# Designing a minibinder against a carboxypeptidase-like regulatory domain

The target is a carboxypeptidase-like regulatory domain-containing protein from Gemmatimonadota.

Target sequence: MRRRAAALAGAALLAGCGGEKAPGRIVGDAFLAQNIDQQVNLAGLPVHLLRTEETLDSTLAPLCPPRGPGGTPPPPEAWASGWHARKAVLRPLVLRSVATDEQARFAIDSVAPGQYLLWADTTLSGKRWTWLEPVRVRAGDTLRVNLTNDNPDENPLRCGPSAG

Starting binder sequence: QREPSLDELLAELRRYARENESGNSSSSRSMAELIRKMRRVARRSGDESLQKAVARLRGGISKEQLAALFAQFRLQRRRQEEAQ

All structures and binding outcomes described here are computed predictions, not measurements.

## Helix 4 and its neighbours

Each variant is compared with the template, the best design so far, which at first is the starting binder. The first combines K52Y in helix 3 with K63Q, L69A and Q76E in helix 4. Binder K52, L69 and Q76 only graze target P134, D150 and R144 respectively, and K63 has no lasting contact. With these changes, the complex is predicted to form far less readily, so the template stays. None of the new side chains holds on to the target, and binder D47, E48 and S49 lose packing against target L143 to V145. The binder seems to shift, though no single change can be blamed.

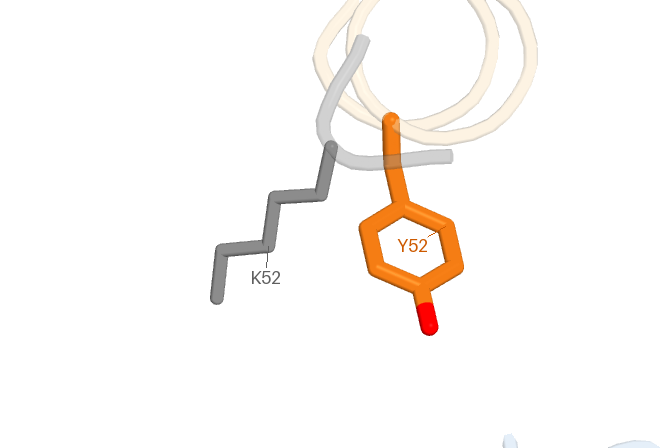
K52Y, with the old binder overlaid on the new pose and no target residue near enough to draw; close-ups show old side chains in gray, new ones in orange and target residues in blue. In every panel, a dashed line is a polar contact in that particular model; some don't hold up in repeat predictions, and the text doesn't count them.

The next change is A71G, at a helix 4 alanine that rests against target F31. Once it is made, the binder is expected to grip the target more tightly, and this variant becomes the template. The glycine only brushes target F31 and Q39, while binder A68 now reaches target N149. Glycine usually costs helix stability, but removing the methyl group may let this helix settle better against the target.

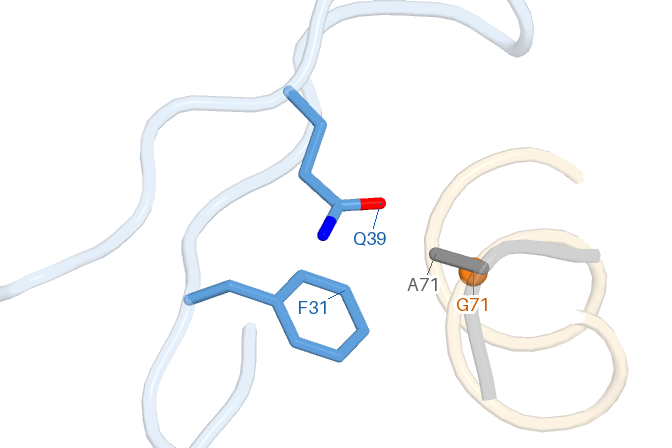
A71G with target F31 and Q39.

In helix 1, R14K replaces an arginine that lies against target I36 and forms a salt bridge with D37. Following this change, the modelled complex is about equally stable, and R14 is retained. Lysine keeps the I36 contact without the salt bridge, suggesting that this charge pair contributes little.

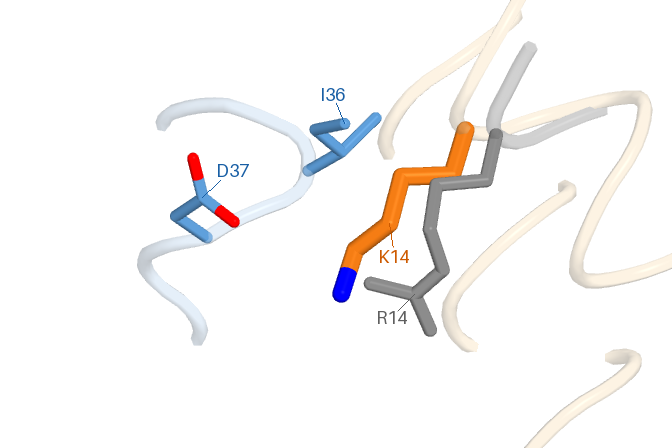
R14K with target I36 and D37.

R18N, D47E, L66P and L75Y come together. Binder R18 and L66 lightly touch target D37 and I36 respectively, loop residue D47 leans on target R144, and L75 covers target D29 and F31. The complex is predicted to form far less readily, and the changes are dropped. No reliable binding arrangement emerges. Proline could disrupt helix 4 and tyrosine could crowd the F31 surface, but neither effect is isolated.

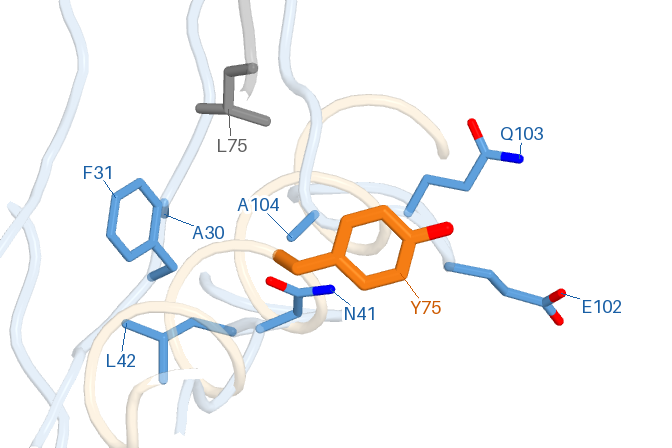
L75Y, overlaid on the template's pose, with nearby target residues including A30, F31 and Q103.

## The surface around target D29 and R144

R79T changes a helix 4 arginine that forms a salt bridge with target D29 and lies against target R144, despite their like charges. The binder is expected to hold the target more loosely, so the template stands. Threonine hardly reaches R144 and loses D29. Relief from repulsion apparently does not make up for a side chain too short to span this patch.

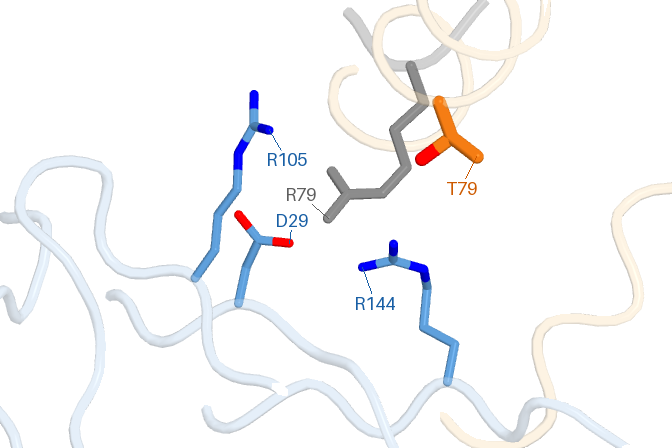
R79T with target D29, R105 and R144.

Another variant combines R56N, L66A, R79F and E82M. Binder R56, R79 and E82 form salt bridges with target D150, D29 and R105 respectively, while L66 skims target I36. The computed complex is far less stable, and the variant is set aside. The binder has no convincing placement. Removing these charge pairs together is a plausible cause, but the result cannot tell us how phenylalanine alone would fare at position 79.

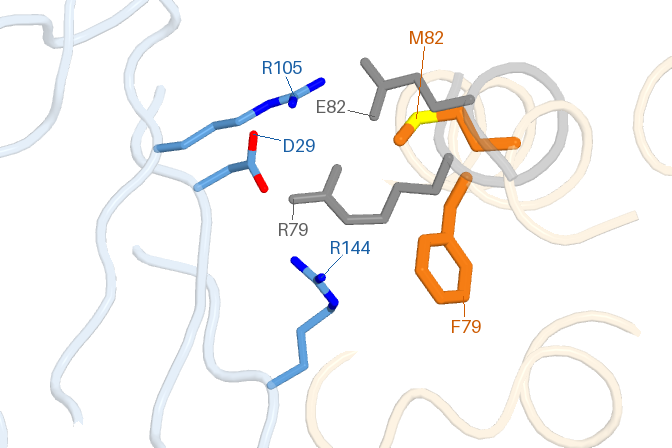
R79F and E82M, overlaid on the template's pose, with target D29, R105 and R144.

At the start of helix 3, S49D replaces a serine that touches target V145 and hydrogen-bonds to the backbone of N146. The complex is predicted to form far less readily, leaving the template unchanged. Aspartate keeps those contacts and adds packing against target R144, so the contacts do not explain the loss. A larger, charged group may be costly to hold so close to the target.

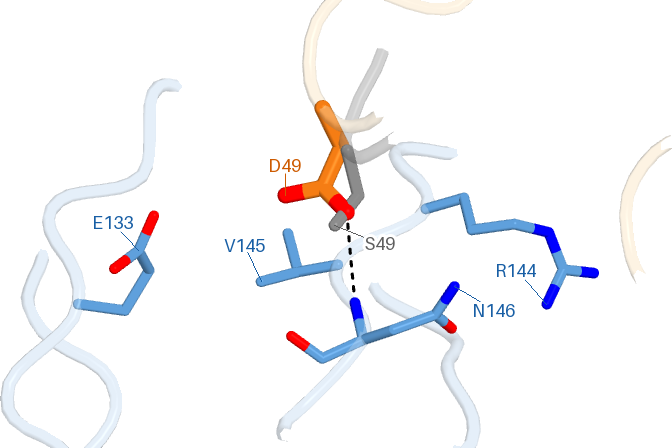
S49D with target E133, R144, V145 and N146.

K63A, A68V, F70Y and R79Y all fall in helix 4. Binder K63 has no lasting partner, A68 meets target N149, F70 meets target I36, and R79 sits between target D29 and R144. Once these changes are made, the binder is expected to grip more tightly, and all are carried into the template. A63 stays clear of the target, V68 spreads over target F31, N149 and D150, and Y70 keeps I36. Y79 lies against target D29 and R144 and hydrogen-bonds to both, without arginine's charge repulsion. Broader packing and a neutral link between opposite charges could both help, but the credit belongs to the group.

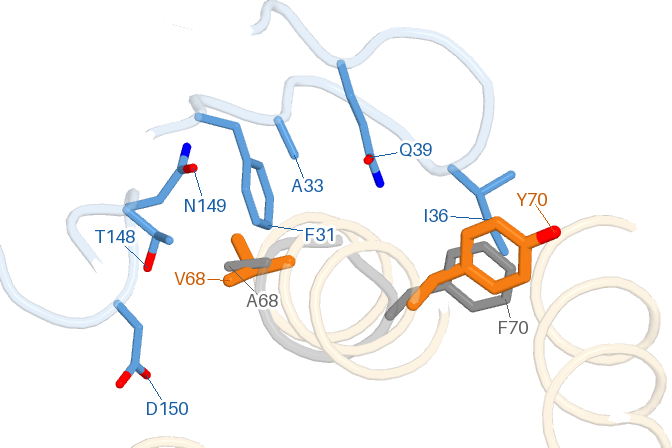
A68V and F70Y with target residues including F31, I36, N149 and D150.

## The start of helix 3

In this template, binder S49 has lost its backbone hydrogen bond and only grazes target R144 and N146. Following S49G, the modelled complex is more stable, and the glycine joins the template. It makes no lasting contact itself, but binder Y79 gains a hydrogen bond to target N146 and binder A67 settles against target A33. Removing the side chain may allow helix 4 to seat better.

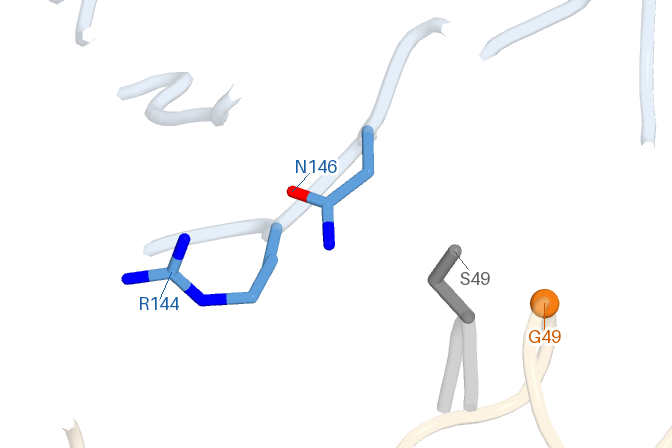
S49G with target R144 and N146.

G49T puts a branched side chain at this now contact-free position. The complex is predicted to form less readily, so glycine stays. Threonine just brushes target R144, and binder A67 loses target A33. Taken with the serine and aspartate results, this suggests that position 49 does best taking up as little room as possible.

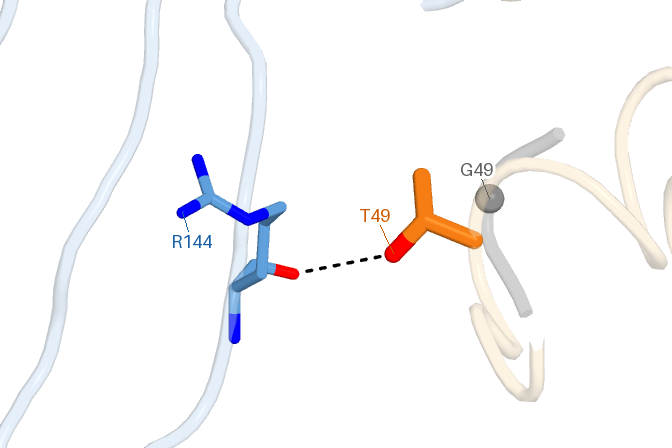
G49T with target R144.

Next door, E48F replaces a glutamate with no persistent target contact. The binder is expected to grip about as tightly as the template, and the change is not kept. Phenylalanine finds no partner either, and a hydrophobic ring has little to offer without a surface to cover.

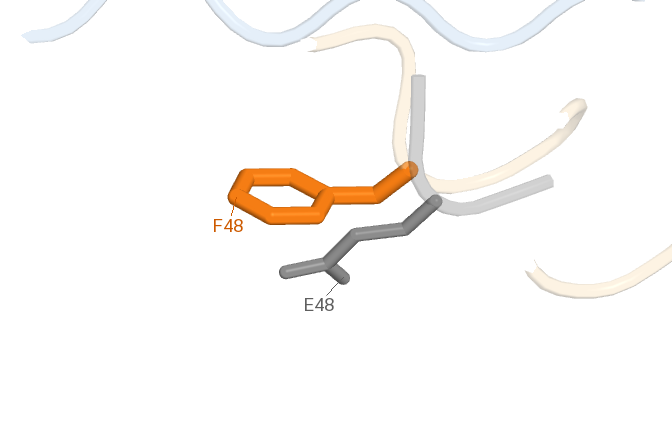
E48F, with no target residue near enough to draw.

## Helix 4 opposite target R144

Q76D changes a glutamine that has no lasting contact in the template. The computed complex is far less stable, and Q76 remains. Aspartate forms a salt bridge with target R144, but binder Y79 loses its hydrogen bond to that arginine, and binder R56 loses its bond to the backbone of target D150. The new pair may draw R144 out of a better arrangement, and aspartate is also a poor helix former. A salt bridge has to be weighed against what it displaces.

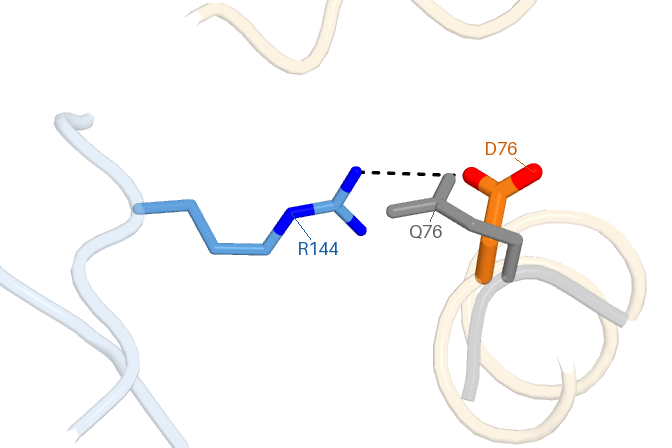
Q76D with target R144.

Y79D replaces the tyrosine that hydrogen-bonds to target D29, R144 and N146. The complex is predicted to form less readily, so the tyrosine is kept. Aspartate pairs with R144 but gives up D29 and N146. A short acid probably serves only the positive side of this mixed patch, while bringing a like charge toward D29.

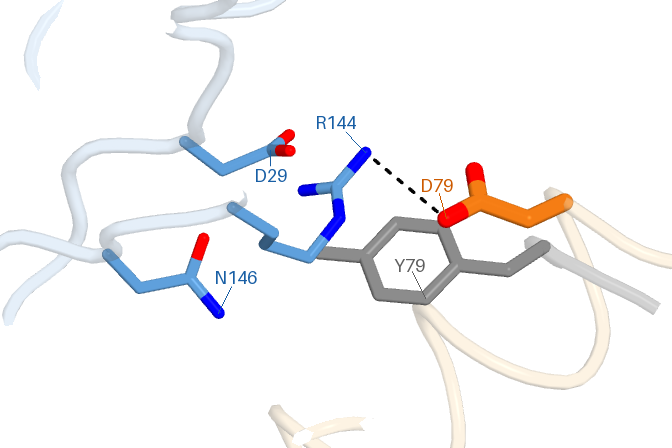
Y79D with target D29, R144 and N146.

## Around target I36 and D150

A17L, A67V, Y70I and E82L are made together. Binder A17 and Y70 flank target I36, A67 fits against target A33 and N35, and E82 pairs with target R105. The binder is expected to hold the target far more loosely, and the template is unchanged. No dependable pose is found. Larger residues at the alanine sites may not fit, although the loss of the aromatic ring or the salt bridge could matter too.

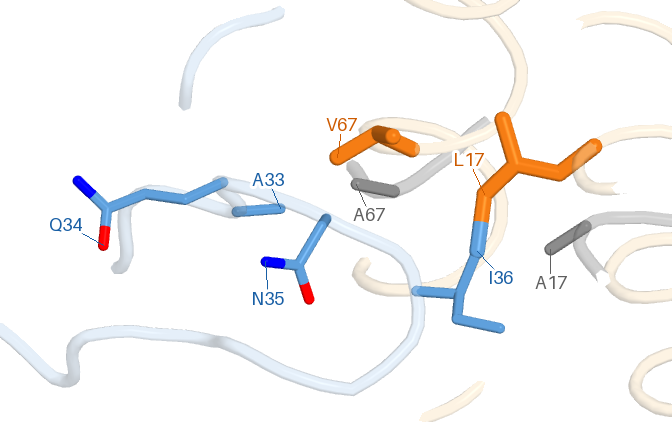
A67V and A17L with target A33, Q34, N35 and I36.

Another variant carries L13W, R14Y, R56Q and E64Y. Binder L13 grazes target I36, R14 contacts target I36 and D37, R56 forms a salt bridge and a backbone hydrogen bond with target D150, and E64 hydrogen-bonds to target N149. The modelled complex is far less stable, and none of the changes is adopted. W13 still only grazes I36, Y14 hydrogen-bonds to D37, and Y64 keeps N149, whereas Q56 lets go of D150. That lost link is a reasonable suspect, but the added aromatic bulk could also contribute.

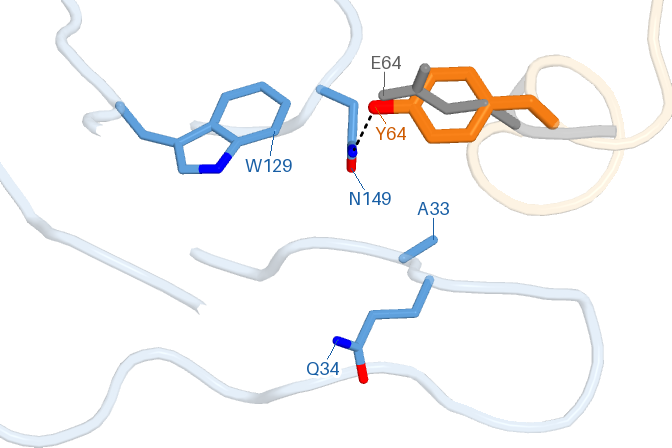
E64Y with target A33, Q34, W129 and N149.

L69F enlarges a helix 4 residue that only skims target D150. The complex is predicted to form about as readily, and leucine stays. The ring makes the same glancing contact, so this position appears too peripheral to benefit from extra size.

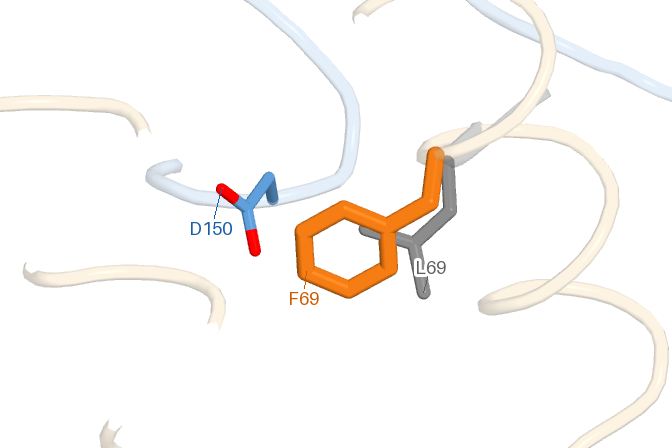
L69F with target D150.

Y79N places a short, neutral side chain where tyrosine links target D29, R144 and N146. The binder is expected to grip more loosely, and the template again keeps Y79. Asparagine scarcely touches R144 and makes none of tyrosine's hydrogen bonds. As with threonine and aspartate, the likely problem is reach: polarity alone is not enough.

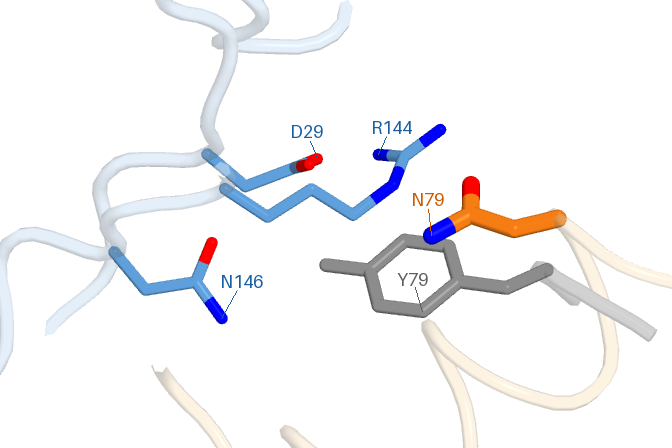
Y79N with target D29, R144 and N146.

A67P alters the helix 4 alanine that sits against target A33 and N35. The computed complex is about equally stable, so alanine is retained. Proline keeps N35 but not A33, and binder E64 loses its hydrogen bond to target N149. Proline may be tolerated because it is compact and lies near the start of the helix.

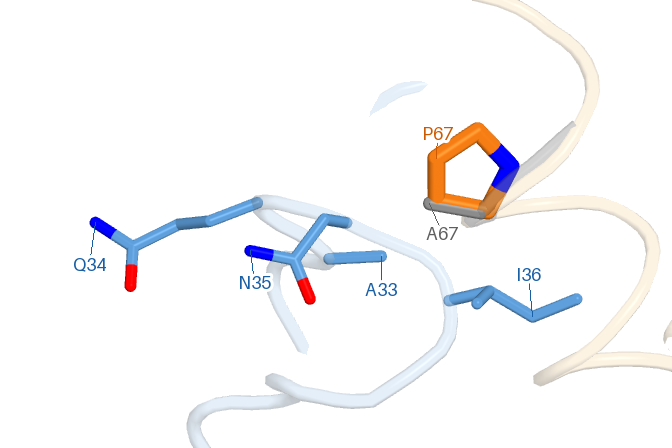
A67P with target A33, Q34, N35 and I36.

## What the target wants from a binder

The best design carries S49G, K63A, A68V, F70Y, A71G and R79Y. It is predicted to bind far better than the starting binder, with a confidently modelled interface.

Final binder sequence: QREPSLDELLAELRRYARENESGNSSSSRSMAELIRKMRRVARRSGDEGLQKAVARLRGGISAEQLAVLYGQFRLQRRYQEEAQ

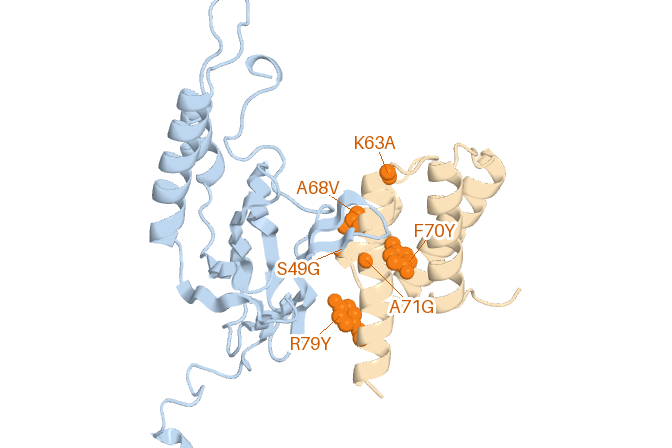
The final complex, with the target in pale blue, the binder in pale orange and side chains that differ from the start as orange spheres.

The predictions favor an interface carried mainly by helix 4. Binder position 79 needs a long side chain with a polar tip, with tyrosine spanning target D29, R144 and N146. Glycine is favored at binder positions 49 and 71, apparently because it leaves room for a close fit.

Other features of the best model are less firmly established. Binder Q72 and L75 cover target F31, V68 meets target N149 and D150, and a compact residue at 67 fits against target N35. Binder R14, A17 and Y70 surround target I36, with lysine serving about as well at 14. Binder R56, R78 and E82 supply opposite charges for target D150, D29 and R105 respectively, though none is changed on its own.

The predictions argue against short side chains at binder position 79, aspartate or threonine at 49, and aspartate at 76, even though it makes a salt bridge. Phenylalanine at 48 or 69 adds nothing. What they favor is reach across the target's D29 and R144 patch, and minimal bulk where the binder needs to sit close.